Engineer: The target is a cold-shock protein from an unclassified Caldilineaceae bacterium, possibly just one domain of it, and the binder is a nanobody.

Target sequence: MGCGFLLPAAKRERGLVKWYSPSRKYGFISRSSGPDLFAHRSRFDGVGRLRTGDLVDFVIEETEKGAAAVDVRLLSRLLKDGSRDYLSEG

Starting nanobody: QVQLQESGGGLEQPGGSLRLSCATSGVIFDLAGEGWYRQAPGKQRELVATFFDDGSTEYADFVEGRFTISRDNAKNTVYLQMNGLRPEDTAVYYCHAGEVNLGILTEKDYWGQGTQVTVSS

In silico complex, binder last:
């Protein structure tokens, strides 16, 4: 254990938004391996909603109900012209 | 037991139209949304359109305004009106419903058996 770190940086993973319901304020994120992850709007960082197909990164938090994606950040969004808009890092 | 049954697929010429139907039997207690996905040979299944429980909709960008999702609540049926069909729309189309369990933060997916749409090149 390093004495200089009380809270080491959490590992961030990437996924594609499977769906997000604006009315429910949550959705699920698909990963290349592992179950789809629940993601609630209260845990988004820098974005007010997500769209299907958004590339995001996040930290996995184990809650009493199960695993959830937290600190969710939008990395890129597919535009109508087929390009991606890289909105944030990390 | 929940069952989703698609119908309305077939063979069309480019520029043609098809209307897909998805009838649901059984009860889904916490339905977040219903939608259509498609899978072409050698490709991954991809979203086409979603109809959320608040009546809002979402479409994949490749739809380009050509398809419309709608729901008839009296018949418990979701439709996909497909206009301006192209050869790249050739795929098996699957109806989907997502049941959510917030007690364990999970989703249960229900899928139909699929209906083939073929657009001649």
């Amino acid at each position: 254990m390093g004495c200089g770190f009380l809270l080491p940086a959490a590992k961030r993973e990437r996924g594609l938004v499977k769906w997000y319901s604006p009315s429910r304020k949550y959705g699920f994120i698909s990963r290349s391996s592992g179950p789809d992850l629940f993601a609630h709007r209260s845990r988004f960082d820098g974005v007010g909603r997500l769209r299907t197909g958004d590339l995001v990164d996040f930290v996995i938090e184990e809650t009493e109900k199960g695993a959830a994606a937290v600190d969710v950040r939008l990395l890129s969004r597919l535009l109508k012209d087929g390009s991606r808009d890289y909105l944030s890092e990390g | 037991q929940v069952q989703l049954q698609e119908s309305g697929g077939g063979l069309e010429q480019p520029g043609g139209s098809l209307r897909l139907s998805c009838a649901t039997s059984g009860v889904i207690f916490d339905l977040a949304g219903e939608g259509w996905y498609r899978q072409a040979p050698g490709k991954q299944r991809e979203l086409v359109a979603t109809f959320f429980d608040d009546g809002s909709t979402e479409y994949a960008d490749f739809v380009e305004g050509r398809f419309t999702i709608s729901r008839d609540n009296a018949k418990n049926t979701v439709y996909l009106q497909m206009n301006g069909l192209r050869p790249e729309d050739t795929a098996v189309y699957y109806c989907h419903a997502g049941e959510v369990n917030l007690g364990i933060l999970t989703e249960k997916d229900y899928w139909g058996q699929g209906t083939q749409v073929t657009v001649s090149s």

What does the site look like?

Analyst: The target's strands present an aromatic patch that includes Trp19, Tyr26, Phe28 and Phe38, with Lys18 nearby. Its loops add Pro22, Ser23 and charged residues such as Arg24, Asp36 and Lys65. Numbering runs sequentially along each chain, with no antibody scheme. Every structure and binding outcome here is a prediction, and nothing is measured.

Engineer: With the starting nanobody as the baseline, what does Gly98 to Ile in CDR3 do?

Analyst: It is predicted to bind better. Glycine makes no lasting contact, while isoleucine rests against the target's Trp19. Neighbouring contacts shuffle, with binder Val100 leaving target Tyr26, but the likely benefit is nonpolar cover for the tryptophan ring. Ile98 joins the baseline.

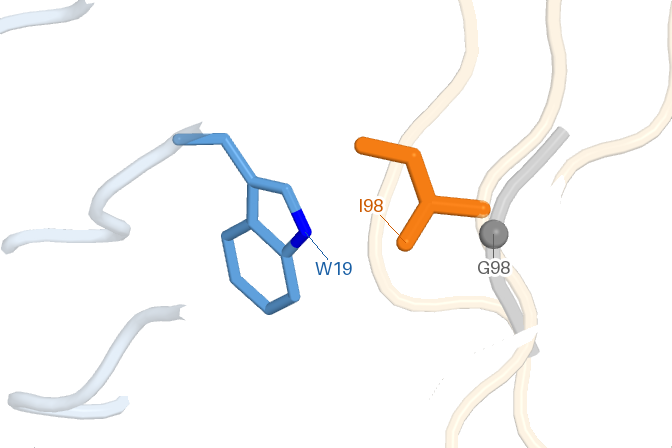
Gly98 to Ile beside target Trp19, with the old side chain in gray, the new one in orange and target residues in blue. Each close-up shows one of several predicted models, with close polar atoms joined by dashes; the discussion ignores those that don't recur across predictions.

Engineer: What about Asp53 to Leu, in CDR2?

Analyst: That variant scores far below the baseline. Asp53 forms a salt bridge with the target's Arg24, and with leucine the nanobody has no reliable predicted placement. Leucine offers neither charge nor hydrogen bonding to the arginine, which plausibly removes an anchor.

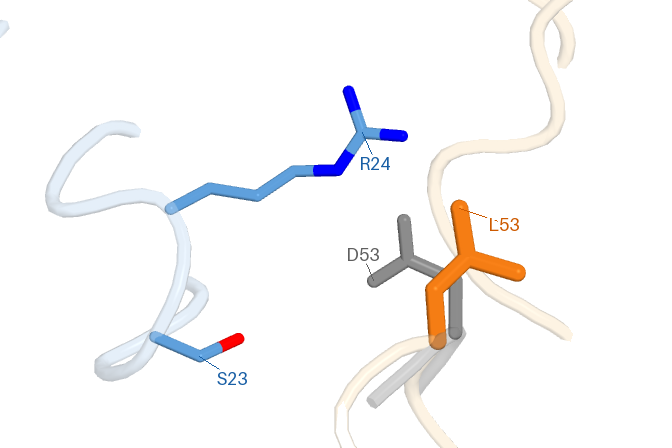
Asp53 to Leu, laid onto the earlier design's pose, with target Ser23 and Arg24.

Engineer: And Leu105 to Val, in CDR3?

Analyst: The modelled interaction gets weaker. Both side chains touch the target's Phe38, Lys65 and Gly66, so the contacts alone don't explain it. Valine is shorter and branches nearer the backbone, so it may fill the space less snugly.

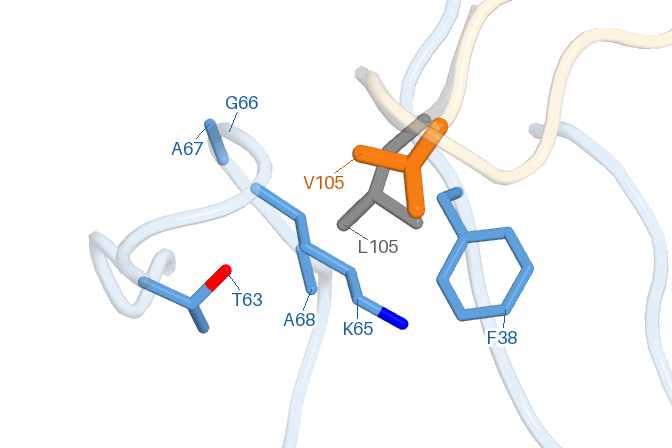
Leu105 to Val, with target Phe38, Thr63 and Lys65 through Ala68.

Engineer: How does Leu102 to Arg fare in the same loop?

Analyst: It is predicted to be very damaging. Leucine lies against the target's Tyr26 and Phe38. Arginine meets target Ser30 instead, and the whole nanobody shifts position. The inference is that this aromatic spot accommodates a compact nonpolar group much more readily than a long, charged one.

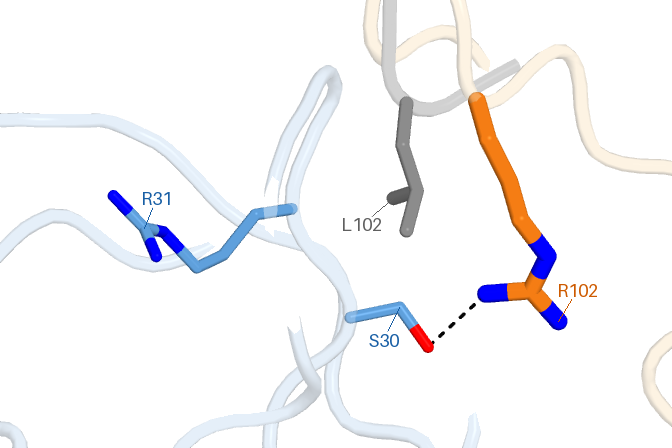
Leu102 to Arg, with the old binder laid onto the new pose, near target Ser30 and Arg31.

Engineer: Suppose Asp30 to Asn in CDR1 comes together with Asp53 to Ser.

Analyst: The pair is predicted to bind much worse. Both aspartates form salt bridges with the target's Arg24 in the baseline, and without them no dependable pose emerges. The replacements can hydrogen bond but are neutral, which suggests that charge matters here. This variant can't divide the blame between the two changes.

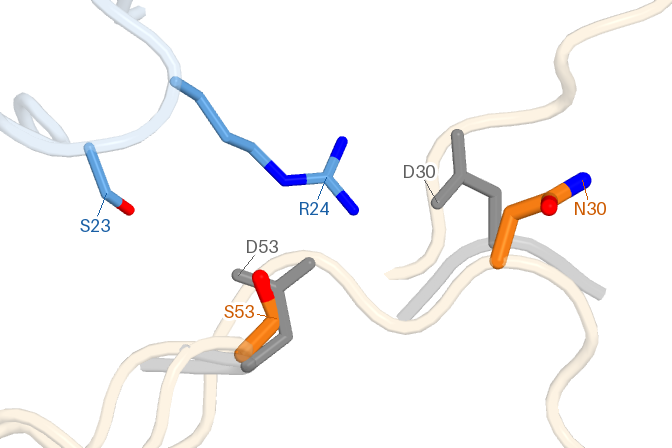
Asp30 to Asn and Asp53 to Ser, laid onto the earlier design's pose, with target Ser23 and Arg24.

Engineer: What happens with Gly103 to Ser plus Asp109 to Glu, both in CDR3?

Analyst: They are predicted to be tolerated, with no clear gain. Position 103 only grazes the target's Lys65 either way. Glu109 keeps the salt bridge to target Lys18 and no longer sits close to the like charge of target Asp36. That sounds helpful, but the pair shows no net benefit, and the baseline stays.

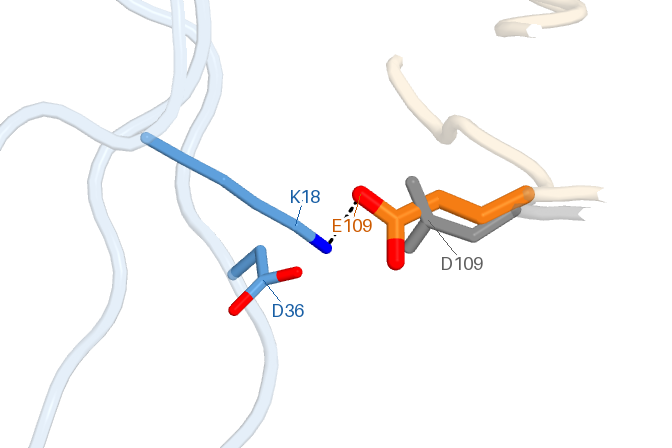
Asp109 to Glu, with target Lys18 and Asp36.

Engineer: What does Leu105 to Thr give?

Analyst: A much weaker modelled interaction. Threonine still touches the target's Phe38 and Lys65, and even hydrogen bonds to the Lys65 backbone, but it loses Gly66. It is shaped like valine and more polar, so the two results suggest that a new hydrogen bond can't replace leucine's nonpolar bulk.

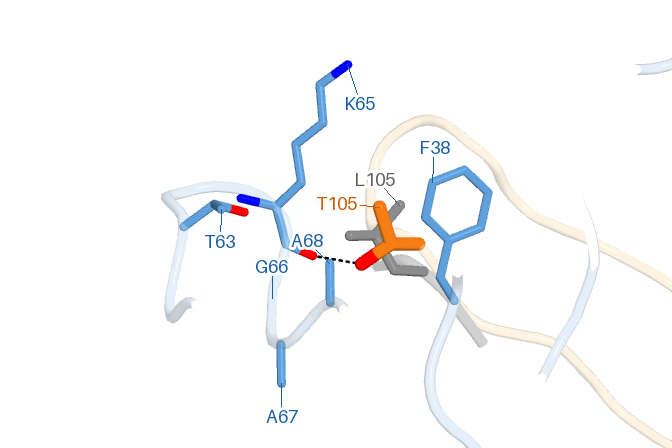
Leu105 to Thr, with target Phe38, Thr63 and Lys65 through Ala68.

Engineer: And Leu105 to Tyr, combined with Thr106 to Ile?

Analyst: This variant scores about level with the baseline. Tyrosine keeps leucine's partners and also reaches the target's Ala68, while position 106 just brushes target Phe28 before and after. Elsewhere, binder Ser56 gains a hydrogen bond to target Ser23, and binder Asp30 loses its bridge to Arg24. There seems to be room for a large side chain at 105, at least in this pairing, but neither change is kept.

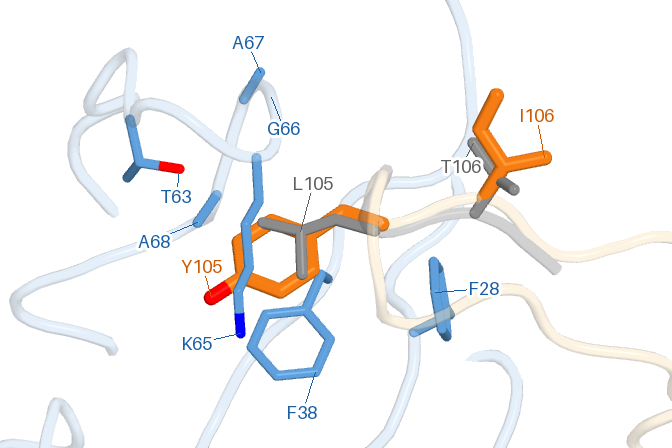
Leu105 to Tyr and Thr106 to Ile, with target Phe28, Phe38, Thr63 and Lys65 through Ala68.

Engineer: How about Glu107 to Val, also in CDR3?

Analyst: Predicted binding is essentially unchanged. Glutamate bridges to the target's Lys18 and hydrogen bonds to Trp19, but it also sits near the negative Asp36. Valine gives up those bonds and simply lies against Phe28 and Asp36. Lost attraction and relieved repulsion may cancel. Binder Asp30 again lets go of Arg24 with no net cost. Glu107 stays in the baseline.

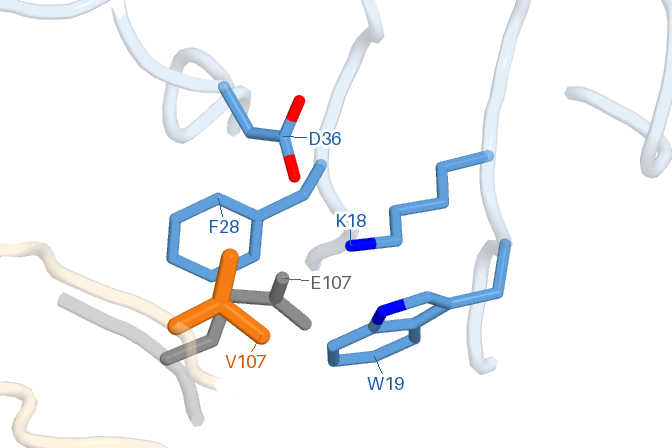
Glu107 to Val, with target Lys18, Trp19, Phe28 and Asp36.

Engineer: What comes of Ser56 to Arg, in CDR2?

Analyst: The change is predicted to be advantageous. Serine has no consistent partner, whereas arginine reaches the target's Pro22 and hydrogen bonds to the backbone of Tyr20. Binder Phe52 also moves from Tyr20 and Ser21 onto Trp19, and binder Val100 regains Tyr26. The gain may come from the longer reach, this resettling, or both. Arg56 is carried forward.

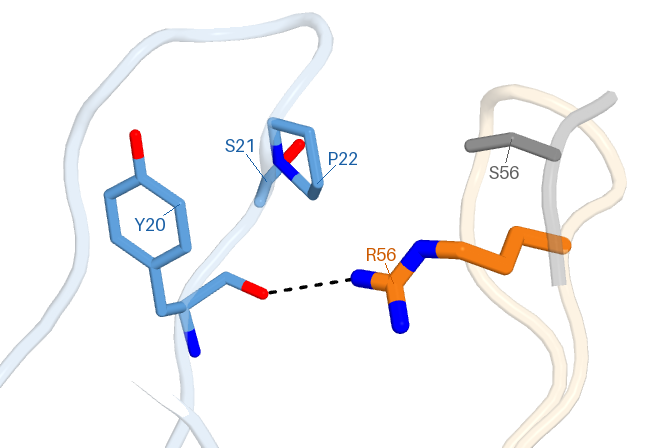
Ser56 to Arg, with target Tyr20, Ser21 and Pro22.

Engineer: On that baseline, what does Phe52 to Asn do in the same loop?

Analyst: It is predicted to bind worse. The phenylalanine ring sits against the target's Trp19, while asparagine holds no steady contact. Binder Arg56 also loses its backbone hydrogen bond. A small polar side chain probably can't supply the ring's broad packing surface.

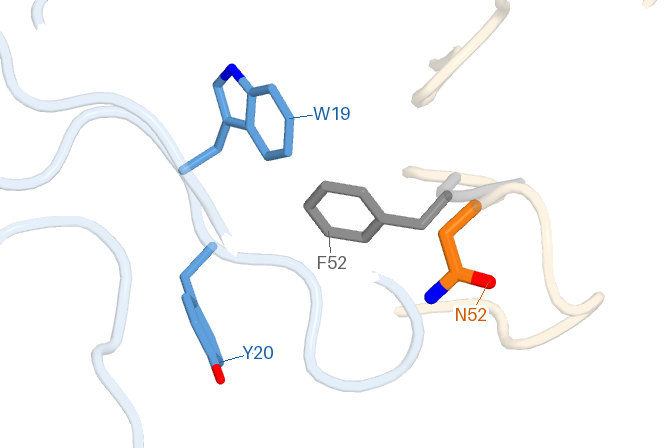
Phe52 to Asn, with target Trp19 and Tyr20.

Engineer: And Asp53 to Gln?

Analyst: It scores below the baseline. The salt bridge to the target's Arg24 dwindles to a faint touch. Glutamine is polar but neutral, so, as with leucine, the missing negative charge is the likely cause. The drop is milder than leucine's, though the baselines differ.

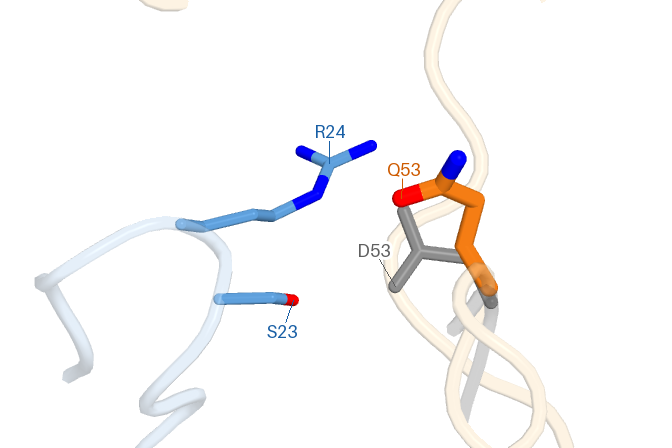
Asp53 to Gln, with target Ser23 and Arg24.

Engineer: What about Leu31 to Met, in CDR1?

Analyst: The modelled interaction holds about steady. Leu31 hydrogen bonds to the target's Arg24 through its own backbone, and methionine makes only marginal contact there. The side chain seems to contribute little directly, which would explain why a similar nonpolar one serves. The baseline keeps leucine.

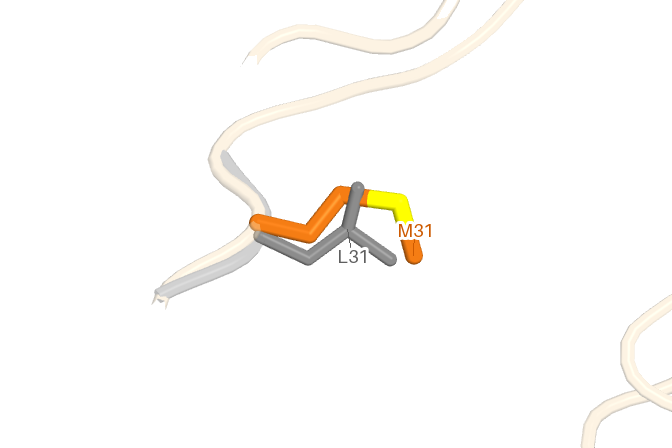
Leu31 to Met, with no target residue close enough to be drawn.

Engineer: How does Ile98 to Pro turn out?

Analyst: It is predicted to bind far worse. Isoleucine covers part of the target's Trp19, and with proline the complex can't be placed with confidence. Glycine gave a pose without that contact, so lost packing is probably only part of the cause. Proline restricts the backbone and lacks an amide hydrogen, which may distort the base of CDR3.

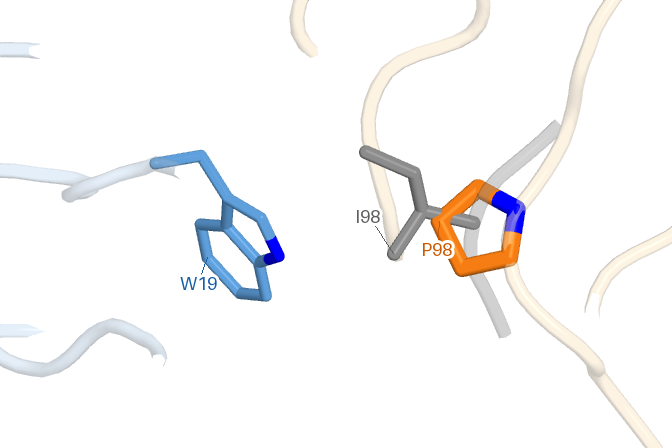
Ile98 to Pro, laid onto the earlier design's pose, with target Trp19.

Engineer: Take Leu102 to Pro together with Glu107 to Asn.

Analyst: The combination is predicted to be tolerated, with no improvement. Pro102 keeps the target's Tyr26 but loses Phe38, and binder Val100 slips off Tyr26 and Phe28. Asn107 trades the salt bridge for hydrogen bonds to target Lys18 and Asp36, while keeping the one to Trp19. The changes could offset each other or each matter little. Neither is adopted from this variant.

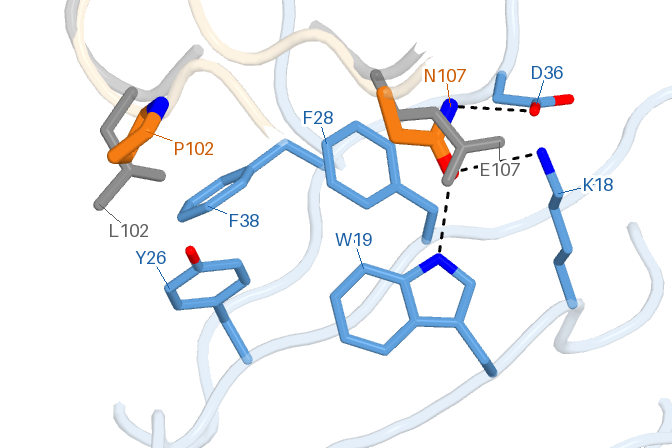
Leu102 to Pro and Glu107 to Asn, with target Lys18, Trp19, Tyr26, Phe28, Asp36 and Phe38.

Engineer: And Gly33 to Leu in CDR1, together with Glu107 to Asn?

Analyst: The modelled interaction gets stronger. Leu33 packs against the target's Trp19, where glycine had no stable contact. Asn107 again bonds to Lys18, Trp19 and Asp36, without glutamate's repulsion. Meanwhile binder Phe52 leaves Trp19, and binder Arg56 loses its bond to Tyr20. This variant alone can't say which change helps, and both enter the baseline.

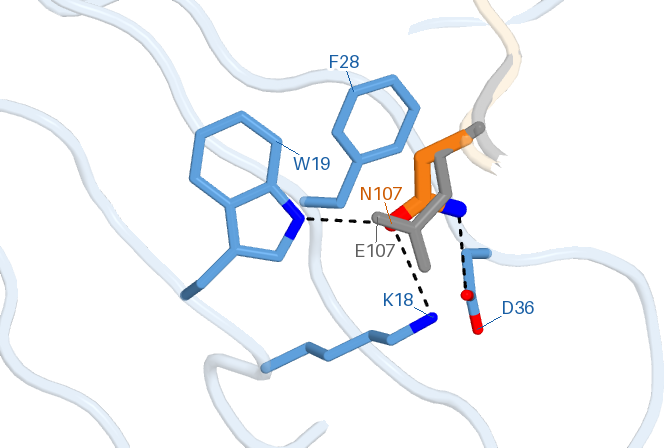
Glu107 to Asn, with target Lys18, Trp19, Phe28 and Asp36.

Engineer: What if Asn107 goes back to Glu?

Analyst: It scores about the same as the baseline. Glutamate restores both the salt bridge to the target's Lys18 and the unfavorable closeness to Asp36. Since Leu33 does about as well with either residue at 107, the previous gain is best credited to the leucine. Asn107 stays.

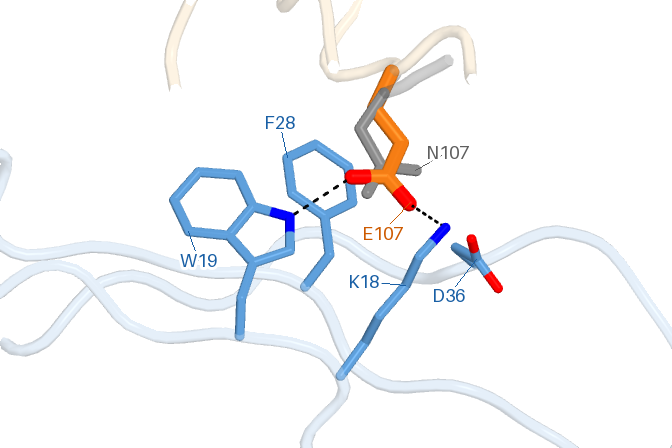
Asn107 to Glu, with target Lys18, Trp19, Phe28 and Asp36.

Engineer: Which design is best overall?

Analyst: The one carrying Gly33 to Leu, Ser56 to Arg, Gly98 to Ile and Glu107 to Asn. It is predicted to bind far better than the starting nanobody, and its modelled interface is confident.

Final nanobody: QVQLQESGGGLEQPGGSLRLSCATSGVIFDLALEGWYRQAPGKQRELVATFFDDGRTEYADFVEGRFTISRDNAKNTVYLQMNGLRPEDTAVYYCHAIEVNLGILTNKDYWGQGTQVTVSS

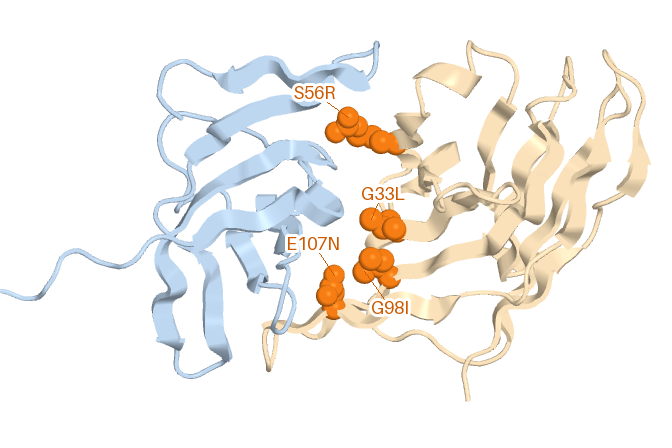
The whole final complex, with the target in pale blue, the binder in pale orange and the side chains that differ from the start as orange spheres.

Engineer: So what does this target want from a binder?

Analyst: The predictions favor nonpolar cover for its aromatic patch. The binder's Leu33 and Ile98 replace glycines to pack against target Trp19, while Val100, Leu102 and Leu105 extend the cover across Tyr26, Phe28 and Phe38. Position 105 appears to need bulk.

In CDR2, they favor a negative charge at 53 to meet the target's Arg24, a bond that looks less dispensable than the one from binder Asp30. They also prefer phenylalanine to asparagine at 52, and arginine to serine at 56. In the final model, Phe52 touches target Ser21, and Arg56 rests on Pro22 despite the like charge of Arg49 nearby. Binder position 107, between the target's opposite charges at Lys18 and Asp36, is permissive, accepting glutamate, asparagine or valine.

The changes to avoid, by these predictions, are a neutral residue at 53, proline at 98, arginine at 102, and short branched side chains at 105, especially a polar one.